# Substitutions in an antibody Fv against an SgcJ/EcaC family oxidoreductase

The target was an SgcJ/EcaC family oxidoreductase from Sphingomonadales.

Target sequence: MRMFSPCWAVIPAAIVFTSPCGAASTGEIASAKVRQAAAAMDAAWDRADPAAMAALFADEATIQAGPNSVLEGRAAIHAFFKRDFDTRPALLRHVSELRRVDMITPDLALVDKVVRIEQQDSEGRWEALRTFLNATIMKRVTGVWKVRAVRAHVIPN

Starting Fv, numbered sequentially along each chain: VH: QVQLQQSGAEVKKPGESLKISCKGSGYTFTNFYIGWVRQMPGKGLEWMGIIDPDDSDTRYSPSFQGQVTISADKSISTAYMQWSSLKASDTAMYYCARYLFTKKKKKKKKSSNDKTIWGQGTMVTVSS VL: DIQMTQSPSTLSASVGDRVTITCRASQSFLVVVAWYQQKPGKAPKLLIYQNTKLASGVPSRFSGSESGTEFTLTISSLQPDDFATYYCQQLMKYPFTFGQGTKLEIK

All structures were modelled, so every binding effect is a prediction rather than a measurement.

## CDR-H3 and the VL loops

Mutant 1 put leucine in place of VH Thr102, which grazed target Ala90 and Leu91, and alanine in place of VL Tyr94, which lay against target Thr87 and Pro89. It was predicted to be a far weaker binder than the starting design. No reliable pose emerged; losing the tyrosine's packing was one plausible cause.

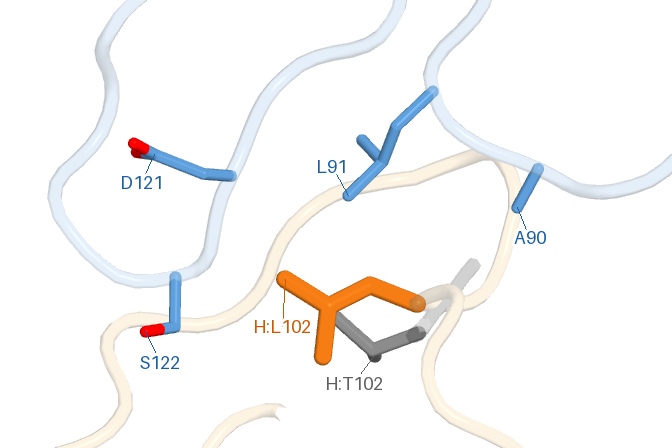
Leucine in place of VH Thr102 near target Ala90 and Leu91, with the old side chain gray, the new orange and target residues blue. The close-ups each come from a single predicted structure, whose polar contacts are dashed; the text goes by what most predictions agree on, which may be fewer bonds.

Mutant 2 put leucine in place of VL Phe29, which contacted target Ala65 and Phe80, and asparagine in place of VL Lys93, salt-bridged to target Asp84. Predicted binding rose, making this the current lead. Leucine kept both contacts, while asparagine hydrogen-bonded to target Thr87 and to Asp84's side chain and backbone. That network may have outweighed the salt bridge, though neither substitution was tested alone.

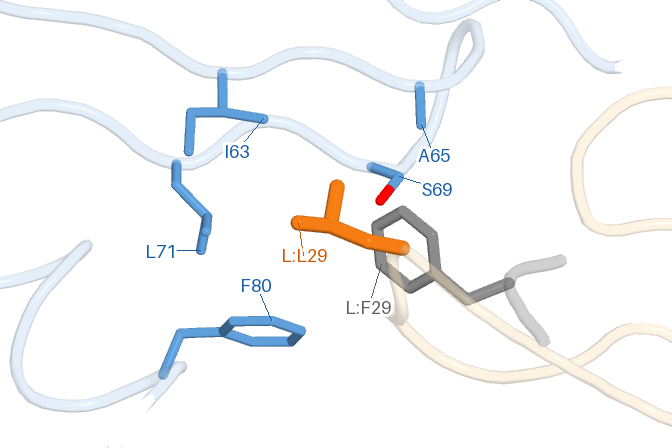
Leucine in place of VL Phe29, with target Ala65 and Phe80.

Mutant 3 put arginine in place of VH Lys106, tyrosine in place of VH Ser111 and glutamine in place of VL Asn51. The serine had rested on target Glu123; the lysine brushed target Ser122 and Gly124, and the asparagine target Arg130. In silico, affinity was about on par with the current lead, which was retained. All three replacements made only glancing contacts, probably too peripheral to matter.

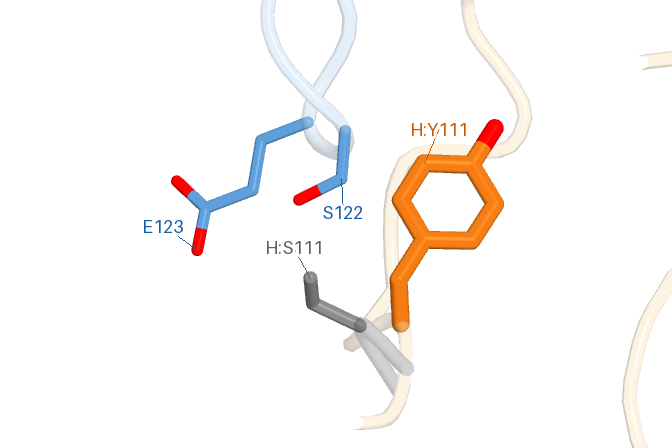
Tyrosine in place of VH Ser111, with target Ser122 and Glu123.

Mutant 4 put glutamate in place of VL Val31, whose backbone hydrogen-bonded to target Arg130, and tryptophan in place of VL Pro95, which had no lasting contact. Benchmarked against the current lead, it ranked far lower for predicted binding. Its pose was unresolved, but the proline may have been shaping CDR-L3.

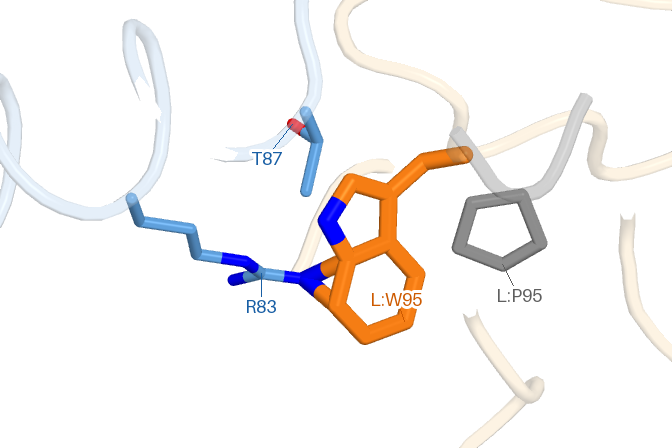
Tryptophan in place of VL Pro95, with target Arg83 and Thr87.

Mutant 5 put tryptophan in place of VH Lys103, which skimmed target Leu91, and glutamine in place of the non-contacting VL Pro95. Together they sharply lowered computed affinity. Again no dependable pose formed, consistent with a structural role for the proline.

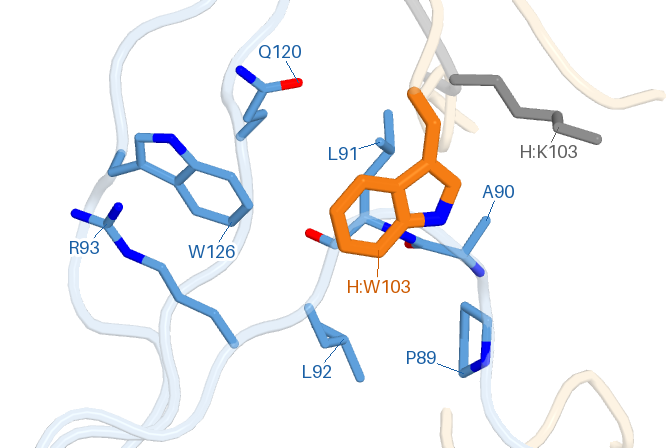
Tryptophan in place of VH Lys103, overlaid on the earlier pose near target Leu91 and Trp126.

Mutant 6 put glutamate in place of both VH Thr102, which grazed target Leu91, and VL Val32, which contacted target Leu129 and Arg130, plus methionine in place of the unengaged VL Ser28. It was modelled as a much weaker binder than the current lead and could not be placed reliably. A charge against the hydrophobic target Leu129 may have been costly.

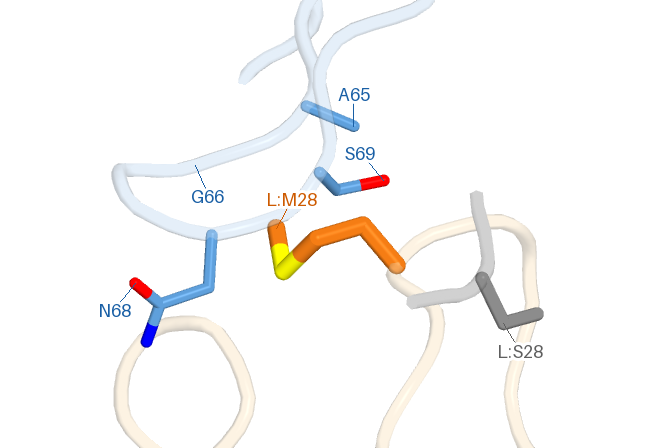
Methionine in place of VL Ser28, overlaid on the earlier pose near target Ala65 and Ser69.

## Around target Ser69, Leu92 and Ser122

Mutant 7 put glycine in place of VL Ser28 and serine in place of VL Leu91; neither original residue touched the target consistently. Predicted binding rose, and this became the current lead. The glycine's backbone hydrogen-bonded to target Ser69, while the new serine stayed unengaged. VL Met92 gained target Arg88, although VL Leu30 lost target Ile117 and Phe132. Glycine's backbone freedom possibly let CDR-L1 settle differently.

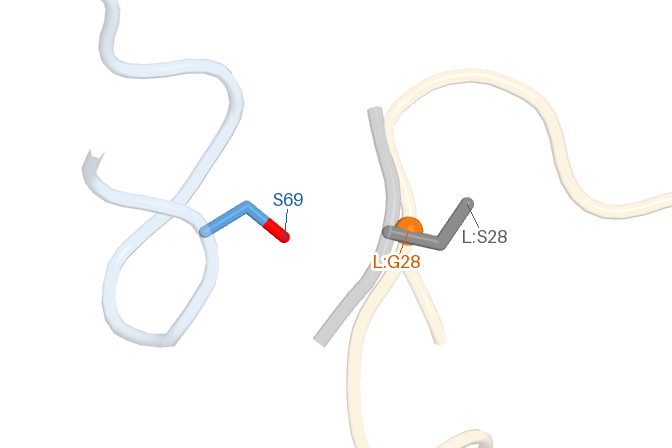
Glycine in place of VL Ser28, with target Ser69.

Mutant 8 put arginine in place of VH Asp114, which brushed target Ser122, and serine in place of VL Gly28, the partner of target Ser69. In silico, affinity declined relative to the current lead. Arginine formed salt bridges with target Asp121 and Glu127 but approached the positive Arg125; serine bonded to the backbone of target Ala65. The pose shifted, and losing the backbone bond between VH Thr102 and target Leu91 may have helped offset those gains.

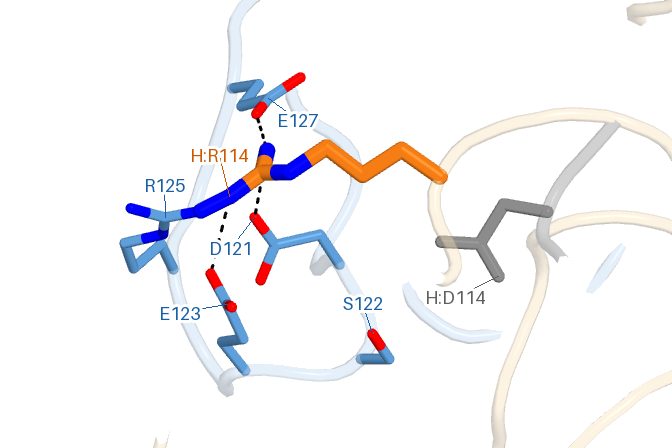
Arginine in place of VH Asp114, with target Asp121, Arg125 and Glu127.

Mutant 9 put histidine in place of VL Gly28, bonded to target Ser69, and tryptophan in place of VL Met92, which lay against target Arg88 and Leu92. Against the current lead, it ranked far lower for predicted binding. Tryptophan reached target Asp84, Leu92, Ile117 and Leu129, but histidine lost the Ser69 bond and neighbouring CDR-L1 packing eroded. The added bulk probably disturbed the fit.

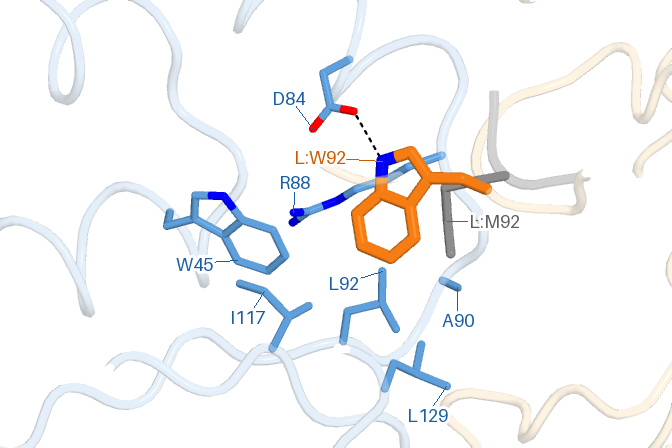
Tryptophan in place of VL Met92, with target Asp84, Leu92 and Ile117.

Mutant 10 put serine in place of the unengaged VH Lys109, arginine in place of VH Asp114, beside target Ser122, and serine in place of VL Gly28, bonded to target Ser69. The combination lowered computed affinity. VH Ser109 bonded to target Ser122 and VL Ser28 to target Ala65 and Ser69, yet mutant 8's salt bridges and losses recurred. Extra polar contacts apparently could not compensate.

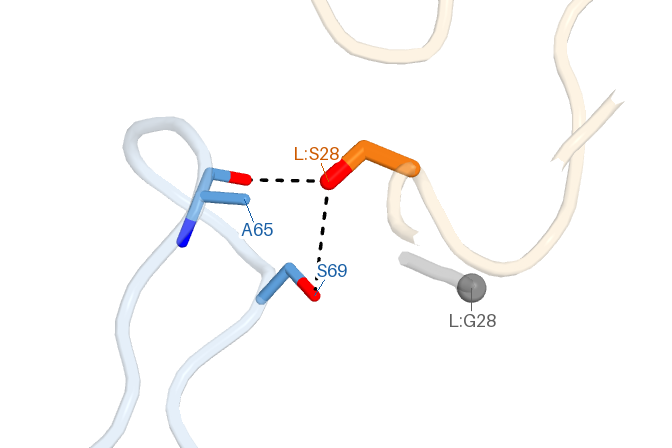
Serine in place of VL Gly28, with target Ala65 and Ser69.

Mutant 11 put proline in place of VL Leu29, nestled against target Ile63 and Phe80, and serine in place of VL Met92, against target Arg88 and Leu92. It was predicted to be a far weaker binder than the current lead. The Fv moved, leaving proline on target Ala65 and Phe132 and serine scarcely in contact. Lost hydrophobic packing was the likely cost.

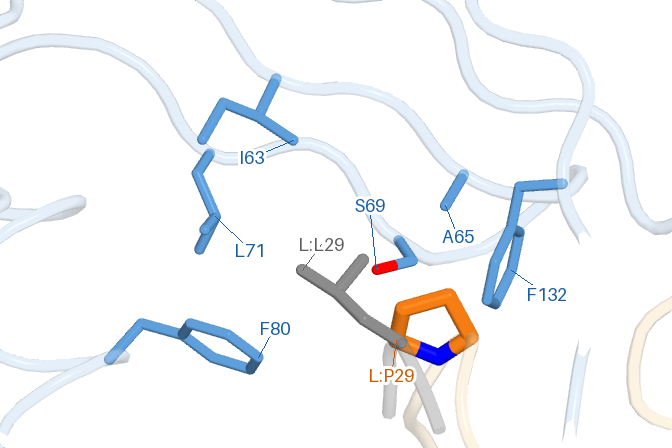
Proline in place of VL Leu29, with target Ile63, Phe80 and Phe132.

Mutant 12 put serine in place of VH Lys109, arginine in place of VH Asp114 and leucine in place of VL Ser91. Only the aspartate had touched the target, faintly, at Ser122. Predicted binding rose, and all three substitutions entered the current lead. Serine made a backbone-to-backbone bond with target Ser122. Arginine now hydrogen-bonded to target Gln119 and lay on Leu129, while VH Asn113 bonded to the backbone of target Gln120.

The same VH pair had fared worse in mutant 10, so its value seemed to depend on VL Gly28, VL Leu91 or both. The leucine made no lasting contact, so any contribution was presumably indirect.

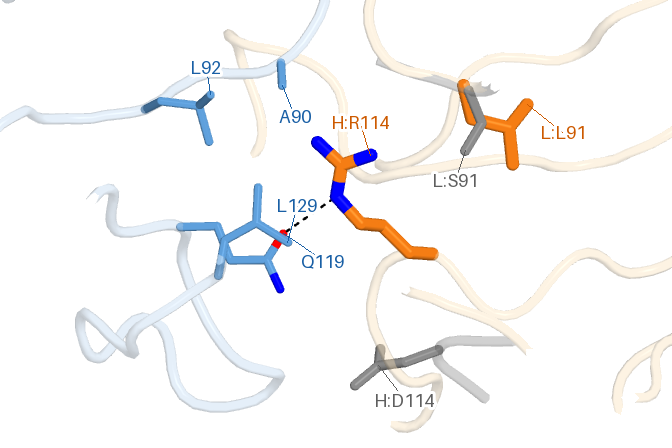
Arginine in place of VH Asp114 and leucine in place of VL Ser91, with target Gln119 and Leu129 and the old binder overlaid on the new pose.

## The target's hydrophobic patch and adjoining loops

Mutant 13 put tyrosine in place of VH Phe101, glycine in place of VL Leu29 and tyrosine in place of VL Leu30. The phenylalanine had covered target Gln120 to Ser122; VL Leu29 met target Ile63, Leu71 and Phe80, and VL Leu30 target Ile117, Arg130 and Phe132. In silico, affinity fell far below the current lead's. In an altered pose, VL Tyr30 reached target Trp45, but glycine made only faint contacts and the bond to target Ser69 vanished. Removing the VL Leu29 side chain probably contributed.

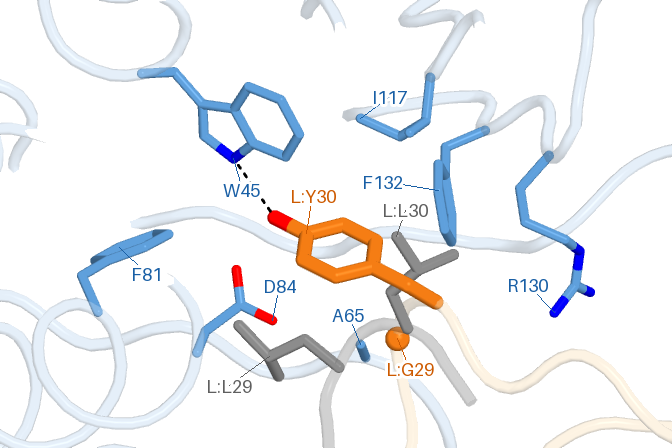
Tyrosine in place of VL Leu30 and glycine in place of VL Leu29, with target Trp45, Ile117 and Phe132.

Mutant 14 put tryptophan in place of VH Lys103, which skimmed target Pro89 to Leu91, and valine in place of VH Ser111, which brushed target Ser122. Benchmarked against the current lead, it ranked lower for predicted binding. Tryptophan rested on target Ala90 and valine remained marginal, but VH Asn113 lost its bond to target Gln120, suggesting a disturbed CDR-H3.

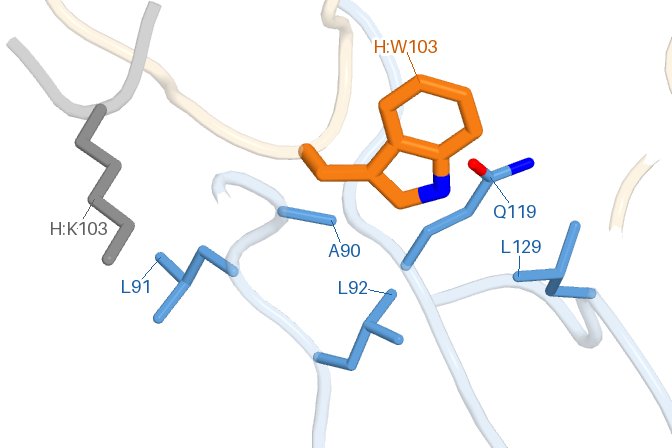
Tryptophan in place of VH Lys103, with target Ala90 and Leu91 and the old binder overlaid on the new pose.

Mutant 15 put isoleucine in place of VH Phe101, on target Gln120 to Ser122, and arginine in place of VL Leu30, on target Ile117, Arg130 and Phe132. The pair greatly lowered computed affinity. Arginine gained a salt bridge to target Asp84, but isoleucine merely grazed target Gln119 and the Fv shifted. Losing the ring or placing charge among hydrophobic residues could explain it.

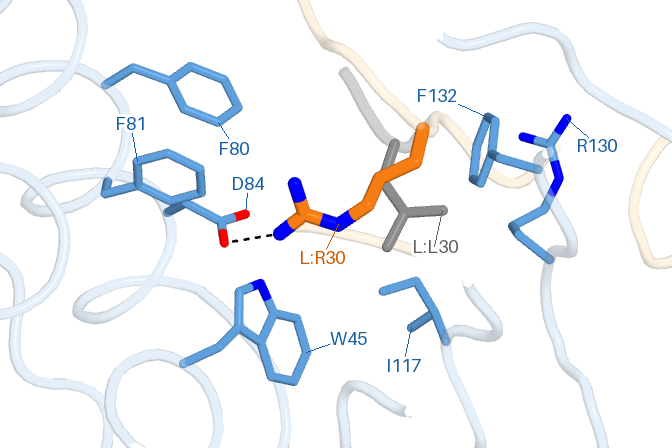
Arginine in place of VL Leu30, with target Asp84, Ile117 and Phe132.

Mutant 16 put isoleucine in place of VL Gly28, bonded to target Ser69, and tyrosine in place of both VL Met92, against target Arg88 and Leu92, and VL Asn93, bonded to target Asp84 and Thr87. It was modelled as a much weaker binder than the current lead. Both tyrosines found packing, but those Ser69 and Thr87 hydrogen bonds disappeared as the pose changed, perhaps through crowding.

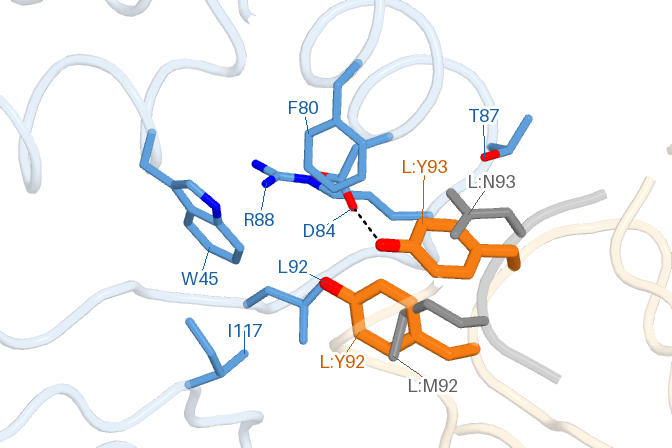
Tyrosine in place of VL Met92 and VL Asn93, with target Asp84, Thr87, Arg88 and Leu92.

Mutant 17 put serine in place of VH Phe101, on target Gln120 to Ser122, and glutamate in place of VL Leu29, on target Ile63, Leu71 and Phe80. Predicted binding dropped steeply. The Fv repositioned, serine found no stable partner, and glutamate moved to target Ala65 and Arg130. These polar side chains seemingly could not replace the nonpolar packing.

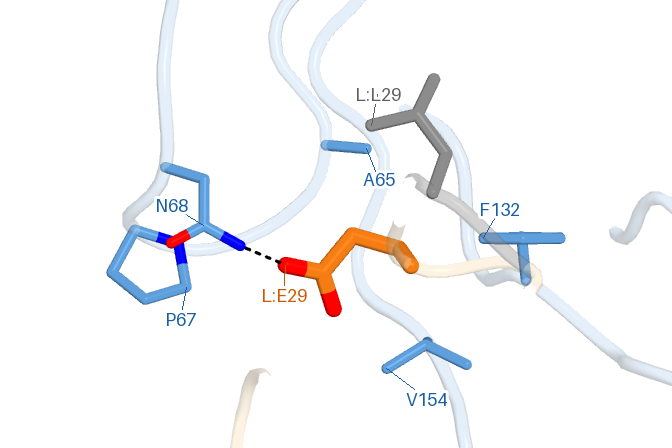
Glutamate in place of VL Leu29, with target Ala65 and Phe132 and the old binder overlaid on the new pose.

## The whole interface

Mutant 12 was the best design, with a confidently modelled interface and far better predicted binding than the start. It carried the new VH Ser109, VH Arg114, VL Gly28, VL Leu29 and VL Asn93, with VL Leu91 restored.

Final sequence: VH: QVQLQQSGAEVKKPGESLKISCKGSGYTFTNFYIGWVRQMPGKGLEWMGIIDPDDSDTRYSPSFQGQVTISADKSISTAYMQWSSLKASDTAMYYCARYLFTKKKKKKSKSSNRKTIWGQGTMVTVSS VL: DIQMTQSPSTLSASVGDRVTITCRASQGLLVVVAWYQQKPGKAPKLLIYQNTKLASGVPSRFSGSESGTEFTLTISSLQPDDFATYYCQQLMNYPFTFGQGTKLEIK

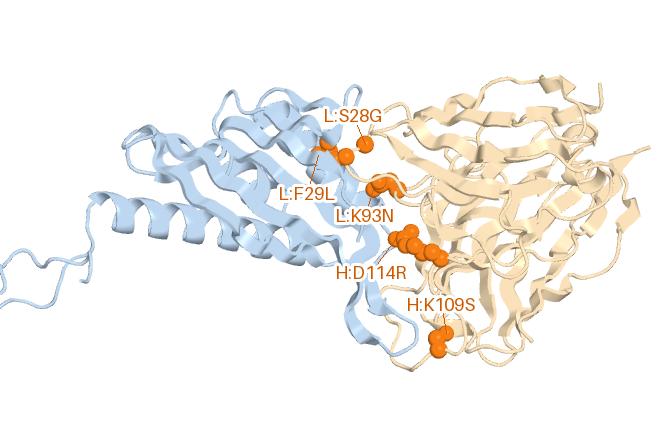
The final complex, with the target pale blue, the binder pale orange and side chains differing from the start as orange spheres.

Although substitutions were only tested in groups, the predictions favored aliphatic VL Leu29 and VL Leu30 against target Ile63, Phe80, Ile117 and Phe132, with VL Gly28 offering its backbone to target Ser69. Along target Asp84 to Leu92, they favored flexible VL Met92, compact hydrogen-bonding VL Asn93 and aromatic VL Tyr94. Along target Gln119 to Ser122, they favored the ring of VH Phe101, small VH Ser109 and long VH Arg114, the latter two in a suitable VL background.

They disfavored combinations that put charge at VL positions 29 to 32, added bulk at VL positions 28 and 92, or replaced VL Pro95. New salt bridges brought no predicted advantage when established packing and backbone hydrogen bonds were lost alongside them.